User: The target is a DUF309 domain-containing protein from Nautiliaceae: MNEFEKYKQYIINGQYFEAHEVLEEVWQELRKTDDEIQWAYKGLINAAVAMELKKRKRKEEVYKMVWGNFEKYRKFYELSEEIKKTAEFAEKYKPF

The starting binder is an antibody Fv: VH: EVQLVESGGGLVQPGGSLRLSCVASGFRFKYAQMNWVRQAPGKGLEWLSYINSDGNKIYYADSVKGRFTISRDNAKNSMYLQMNSLRAEDTAVYYCVRQVLIKVPLGTYDILKSWGQGTLVTVSS VL: DIVMTQSPLSLPVTPGEPASISCRSSQSLVKDGKNQLDWYLQKPGQSPQLLIYLASTRFSGVPDRFSGSGSGTDFTLKISRVEAEDVGVYYCMQNYGLPTFGQGTRLEIK

This is the structural model for those sequences.
Amino acid sequence: MNEFEKYKQYIINGQYFEAHEVLEEVWQELRKTDDEIQWAYKGLINAAVAMELKKRKRKEEVYKMVWGNFEKYRKFYELSEEIKKTAEFAEKYKPF
Amino acid sequence: EVQLVESGGGLVQPGGSLRLSCVASGFRFKYAQMNWVRQAPGKGLEWLSYINSDGNKIYYADSVKGRFTISRDNAKNSMYLQMNSLRAEDTAVYYCVRQVLIKVPLGTYDILKSWGQGTLVTVSS
Amino acid sequence: DIVMTQSPLSLPVTPGEPASISCRSSQSLVKDGKNQLDWYLQKPGQSPQLLIYLASTRFSGVPDRFSGSGSGTDFTLKISRVEAEDVGVYYCMQNYGLPTFGQGTRLEIK
């Protein structure tokens, strides 16, 4: 099961911290190579972090700001259908 | 380091066919947008074709539409150009080009960032 | 297709002197407030390399003696002091639609 399938499964289970971790691990390697796909990973990571912040009952302004970073990278989700569908999935869990 | 290596060029008669290959390394090819660009000897650059990462968005320049077919095999980190009904004016160096989406102030922008060394196709009349 | 027209096509320059290359498009290249115009250099025996994107932004590692300007349909690439390593063919390219290049400007040291 690839990292995007794991990410989605963790989000279904309400394990938003684990969802961000699975992508964070890959993102750390990607940023070393300056690969453009790193921004798609960073966006999906921010979506999971925003979900986790709401789960932890942080202020709405905080997790709305973090979700704003997910939205900032929308053009990068178009780099593949797999990533585009993963971002569409994450949108269903928008925490506000 | 990004590398793009073209192959498959050579001498071919008018009306003939040729298949070019480009093998990529140093980046995640399966997420990359790829292009073919050619340059006739002593002449300028001409963009020919685009293929997105999944192979479901493909564009051609009018000069080659219907004769050339771009394709990719992400498992092999490879892009191809099938060239049919070749003409003398198709004589050129053919470049494999990686298109990269970058962040810019207030948005994003696509650039033609990485170019291979090219492969020469000669169509002898 | 968007037609890109460069001038001059041949540009002999004395070392240390400035150079200026013009590029004109058959339609406006403005999309979302940005000029979709890029400049490439092809040095002798090499593949093209990006110099300037979005009309005026230098690509990473490009010396500050290169500058781009212009808007809409009229664009200019300037080299403030030409060096021997600047020899090659300069192309403008529109990125508004499917890419098209200018004819190229061959810069030579005389």

Where does it sit?

Reply: Its heavy chain loops meet a mostly helical site, where target acids such as Glu3, Asp34 and Glu36 accompany hydrophobic Ile37, Phe76 and Leu79. Numbering is sequential along each chain, not an antibody scheme. All structures and effects here are computed predictions, not measurements.

User: Heavy Tyr31 rests against target Ile37, Ser80 and Ile83, and heavy Asp54 hydrogen-bonds to the target Glu81 backbone. Is Y31P+D54Y likely to make the binder stickier?

Reply: No, likely far less sticky than the parent, meaning the best design so far. The mutant cannot be placed reliably. Proline may distort CDR-H1, but either substitution could be responsible.

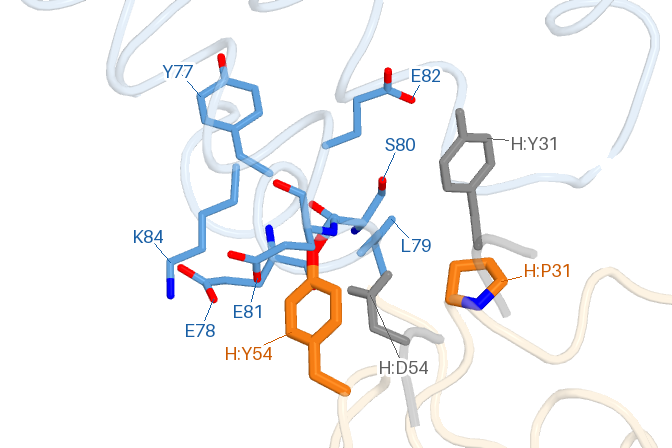
Heavy Y31P+D54Y near target Leu79 and Glu81, with old side chains gray, new ones orange and target residues blue. These views use one predicted model apiece and draw its polar contacts as dashes; the discussion ignores those that don't recur across predictions.

User: Heavy Gln99 grazes target Glu36, and heavy Lys113 salt-bridges target Asp34. Is Q99Y+K113Y predicted to compromise binding?

Reply: Yes, severely. No dependable pose emerges, so it is only a guess that two bulky rings crowd the base of CDR-H3.

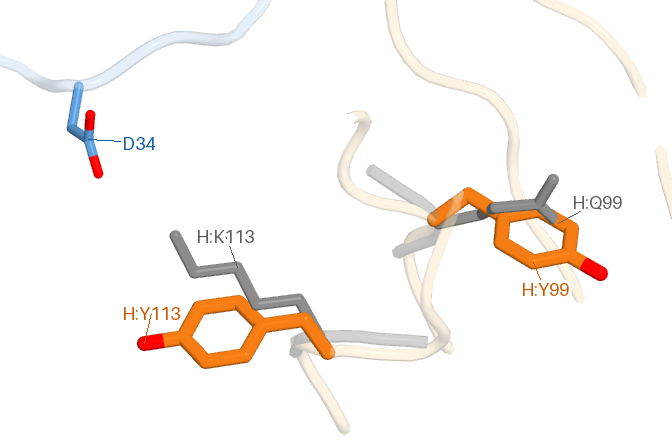
Heavy Q99Y+K113Y overlaid on the parent's pose, near target Asp34.

User: Heavy Lys103 lies against target Trp39, Tyr73 and Phe76. Does K103P strengthen or weaken the modelled complex?

Reply: It weakens it greatly. Proline keeps Trp39 and Phe76 but loses Tyr73, while heavy Arg98 gains a salt bridge to target Asp35. Proline's short, rigid ring may bend CDR-H3 unfavorably.

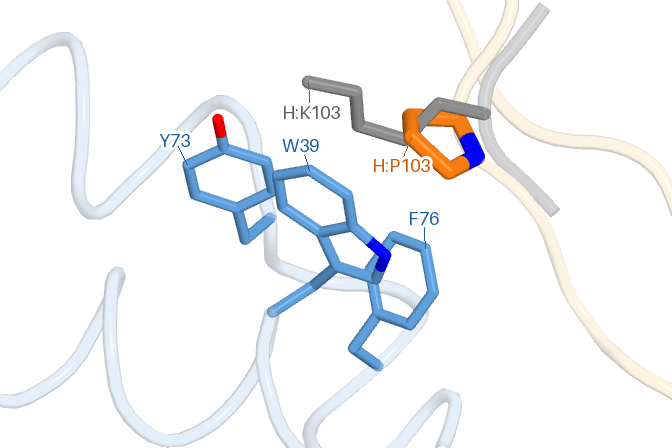
Heavy K103P beside target Trp39, Tyr73 and Phe76.

User: Heavy Leu101 and Thr108 both touch target Lys75 and Phe76, and Leu101 makes a backbone hydrogen bond to target Glu36. Does L101V+T108I improve complementarity?

Reply: No, predicted binding worsens sharply, leaving the pose uncertain. Both new CDR-H3 residues are hydrophobic, which suggests that shape matters as well as greasiness.

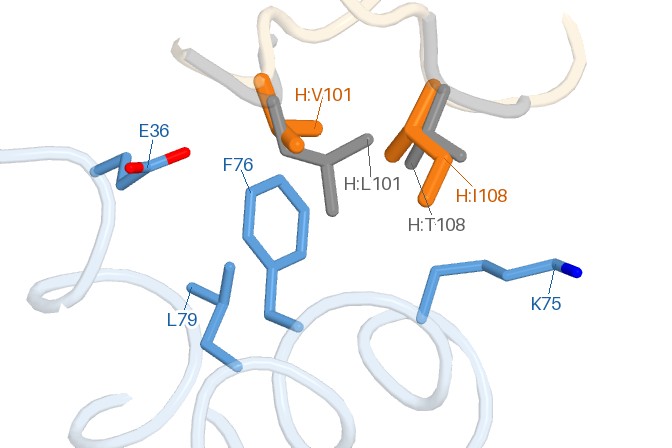
Heavy L101V+T108I overlaid on the parent's pose, near target Lys75 and Phe76.

User: Heavy Arg28 salt-bridges target Glu3, touches Leu30, and hydrogen-bonds to Tyr41 and, through backbone, Asp35. What is the expected affinity change for R28G?

Reply: A decrease. Glycine retains only the backbone bond. Heavy Arg98 gains bridges to target Asp35 and Glu36, apparently too little to replace the long, charged side chain.

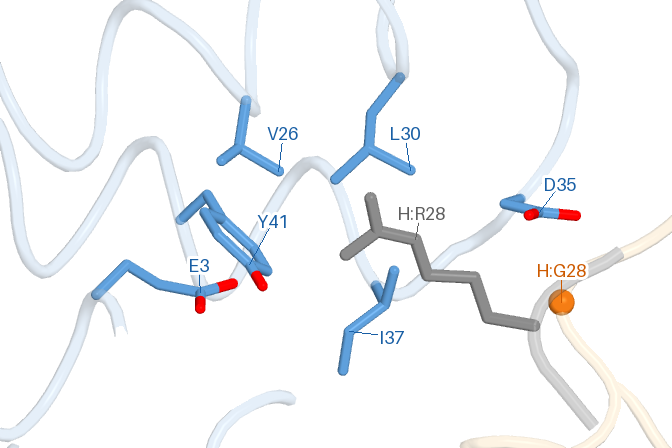
Heavy R28G with target Glu3, Leu30, Asp35 and Tyr41.

User: Heavy Tyr31 covers target Ile37, Ser80 and Ile83, while heavy Ser53 hydrogen-bonds to the target Leu79 backbone. Is Y31I+S53G likely to be stickier?

Reply: No, likely much less sticky. Isoleucine touches target Glu36 and Ile37 but misses Ser80 and Ile83, glycine loses the hydrogen bond, and heavy Arg28 leaves target Leu30. Losing the ring, the hydroxyl or both probably outweighs new salt bridges elsewhere.

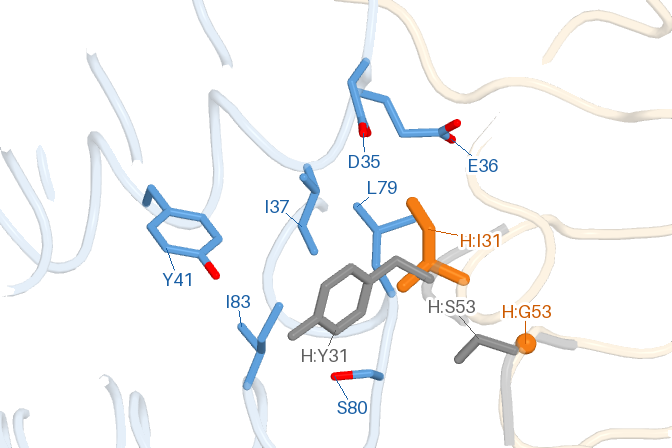
Heavy Y31I+S53G with target Ile37, Leu79, Ser80 and Ile83.

User: Heavy Asp54 bonds to the target Glu81 backbone despite their like charges, and heavy Val100 touches target Glu36. Does D54R+V100R compromise predicted binding?

Reply: Yes, it does. Heavy Arg54 bridges target Glu78 and Glu81, and heavy Arg100 bridges target Asp34 and Glu36. However, Arg54 loses the backbone bond and nears positive target Lys84, while heavy Lys113 loses Asp34. Those costs may exceed the gains.

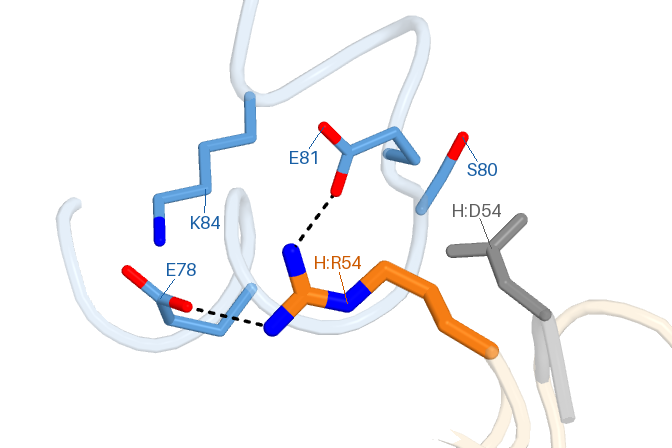
Heavy D54R among target Glu78, Glu81 and Lys84.

User: Heavy Tyr31 meets target Ile37, Ser80 and Ile83, and heavy Val100 meets target Glu36. Does Y31F+V100Q strengthen or weaken the modelled complex?

Reply: It strengthens it, and this mutant becomes the parent. Phenylalanine adds target Phe4, while glutamine hydrogen-bonds to Glu36 and the target Asp34 backbone. Heavy Arg98 gains bridges to target Asp35 and Glu36. Plausibly a ring without a hydroxyl suits the hydrophobic patch and an amide suits the acids, though their contributions cannot be separated.

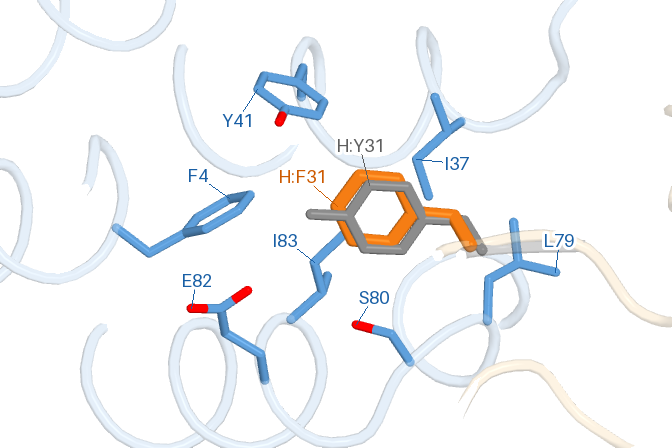
Heavy Y31F with target Phe4, Ile37, Ser80 and Ile83.

User: Heavy Lys30 has no lasting target contact. Does K30R improve complementarity?

Reply: Yes, predicted binding improves, and the substitution is kept. Arginine salt-bridges target Glu3, probably because its longer, forked side chain reaches where lysine's does not.

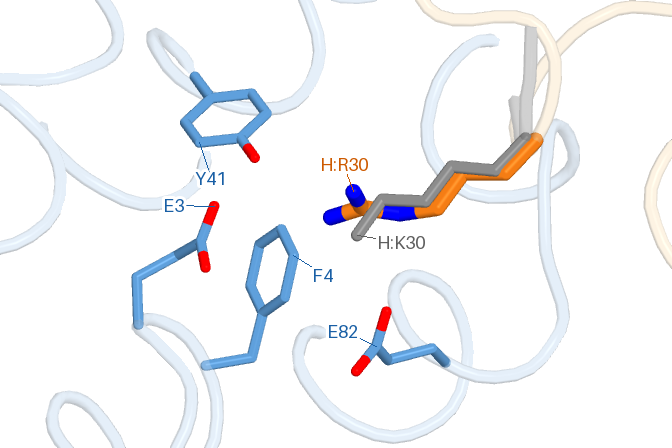
Heavy K30R near target Glu3 and Glu82.

User: Heavy Arg98 pairs with target Asp35 and Glu36. What is the expected affinity change for R98L?

Reply: A large decrease. Leucine makes no stable target contact, suggesting that these acids need a positive partner at the base of CDR-H3.

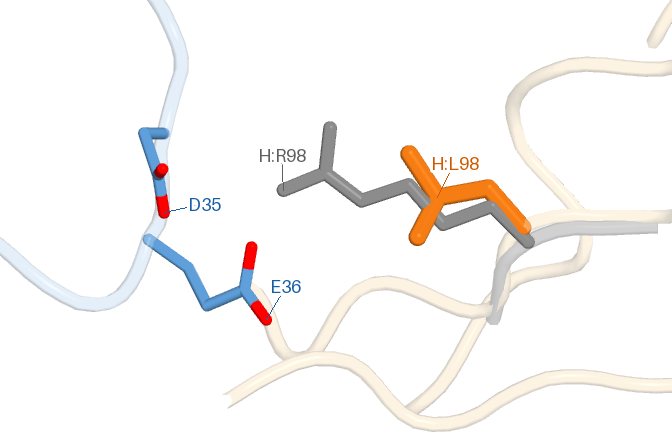
Heavy R98L near target Asp35 and Glu36.

User: Heavy Gln33 brushes target Leu79, and heavy Lys113 bridges target Asp34. Is Q33R+K113R likely to make the binder stickier?

Reply: Yes, likely stickier, and both carry forward. Heavy Arg33 lies against Leu79 and bridges target Glu36, while heavy Arg113 keeps Asp34. Together they seem to outweigh the lost bonds from heavy Arg98 to target Asp35 and heavy Gln100 to target Glu36.

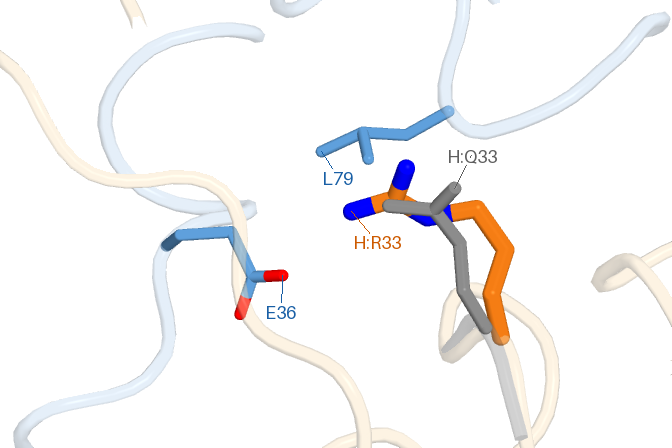
Heavy Q33R with target Glu36 and Leu79.

User: Heavy Leu101 now contacts target Glu36, Lys75, Phe76 and Leu79, and heavy Lys103 contacts target Trp39 and Phe76. Does L101N+K103S compromise predicted binding?

Reply: Yes, badly, and no trustworthy pose results. Small polar side chains presumably cover this largely hydrophobic surface poorly.

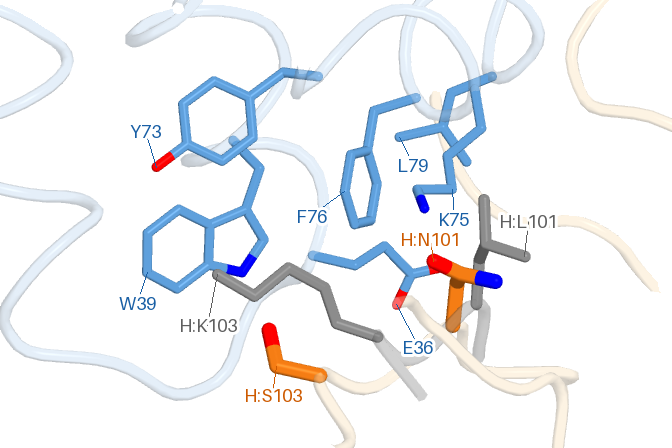
Heavy L101N+K103S near target Trp39, Phe76 and Leu79.

User: Heavy Arg113 bridges target Asp34. Does R113T strengthen or weaken the modelled complex?

Reply: Neither, appreciably, so the parent stays. Threonine loses the bridge, while heavy Gln100 regains its hydrogen bond to target Glu36. The bridge appears dispensable, or compensated.

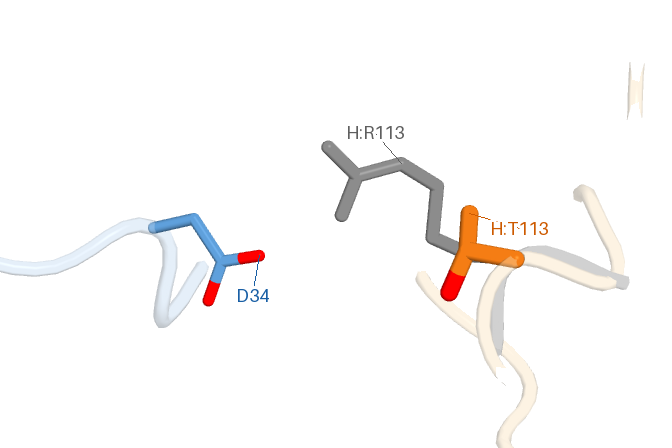
Heavy R113T near target Asp34.

User: Heavy Ser53 bonds to the target Leu79 backbone, and heavy Leu101 nestles against target Lys75, Phe76 and Leu79. Does S53D+L101G improve complementarity?

Reply: No, predicted binding is far worse, with no reliable placement. Glycine removes a hydrophobic side chain, and aspartate cannot normally donate a hydrogen bond as serine does. Either could matter.

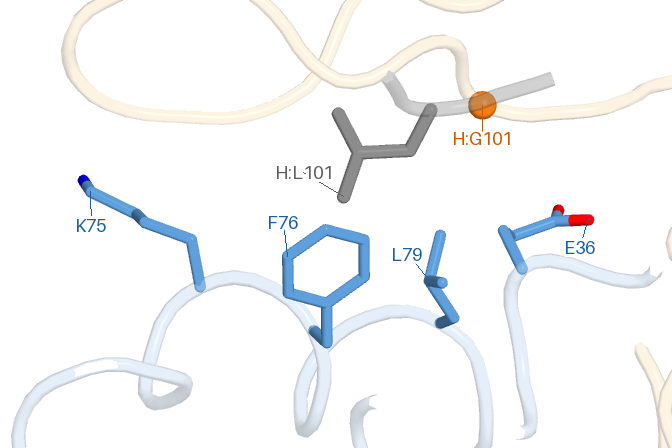
Heavy L101G near target Lys75, Phe76 and Leu79.

User: Heavy Arg28 now touches target Leu30 and Ile37, with a backbone bond to Asp35. What is the expected affinity change for R28K?

Reply: None to speak of, and arginine stays. Lysine keeps Leu30 and the backbone bond, so another long, positive side chain seems sufficient.

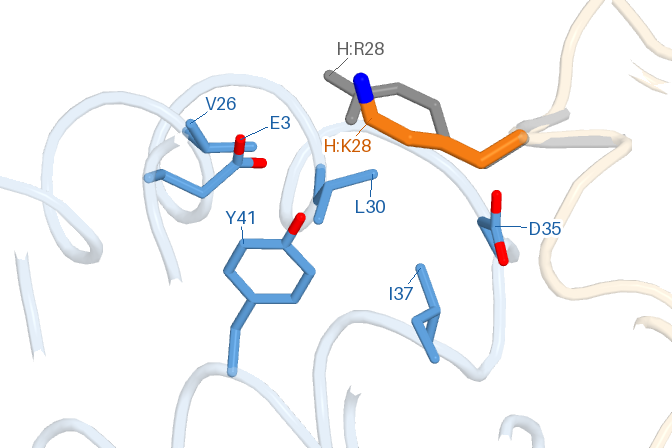
Heavy R28K with target Leu30, Asp35 and Ile37.

User: Heavy Arg30 now bridges target Glu3 and Glu82, and heavy Phe31 contacts target Phe4, Ile37, Ser80 and Ile83. Is R30Y+F31W likely to be stickier?

Reply: No, likely far less sticky. Tryptophan keeps the same partners, but tyrosine only skims Glu82. The lost salt bridges are a plausible cause, though tryptophan's bulk may contribute.

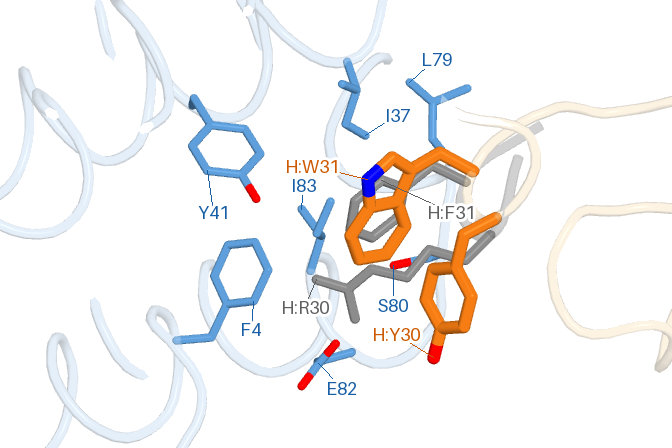
Heavy R30Y+F31W with target Phe4, Ile37, Glu82 and Ile83.

User: Which design is best overall, and what does this target want?

Reply: The best carries heavy K30R+Y31F+Q33R+V100Q+K113R and is predicted to bind far better than the start: VH: EVQLVESGGGLVQPGGSLRLSCVASGFRFRFARMNWVRQAPGKGLEWLSYINSDGNKIYYADSVKGRFTISRDNAKNSMYLQMNSLRAEDTAVYYCVRQQLIKVPLGTYDILRSWGQGTLVTVSS VL: DIVMTQSPLSLPVTPGEPASISCRSSQSLVKDGKNQLDWYLQKPGQSPQLLIYLASTRFSGVPDRFSGSGSGTDFTLKISRVEAEDVGVYYCMQNYGLPTFGQGTRLEIK

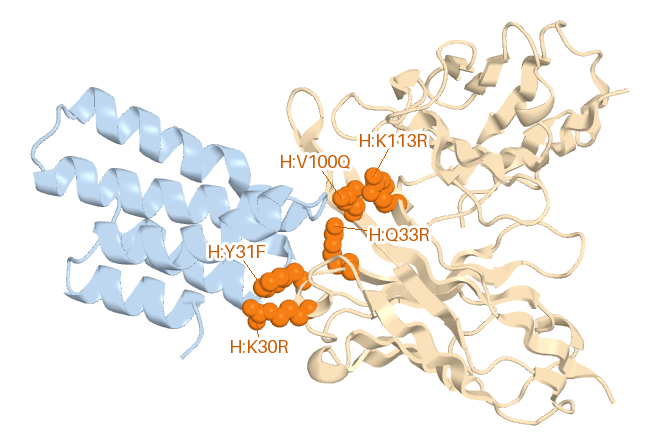
The whole final complex, with the target pale blue, the binder pale orange and side chains that differ from the start as orange spheres.

The predictions favor hydrophobic contacts flanked by well-placed positive charges. On the heavy chain, that means Phe31 against target Phe4, Ile37 and Ile83, with heavy Leu101 and the long Lys103 around target Phe76. Heavy Arg30 pairs with target Glu3 and Glu82, and heavy Arg33 and Arg98 with target Glu36. Polar heavy Ser53, Asp54 and Gln100 bond to the target backbone. Heavy position 28 accepts arginine or lysine, and 113 tolerates threonine.

They disfavor glycine at heavy 28, leucine at 98 and proline at 103. Paired substitutions also caution against shrinking heavy Leu101, removing the aromatic ring at 31, or adding arginine wherever a target acid is near.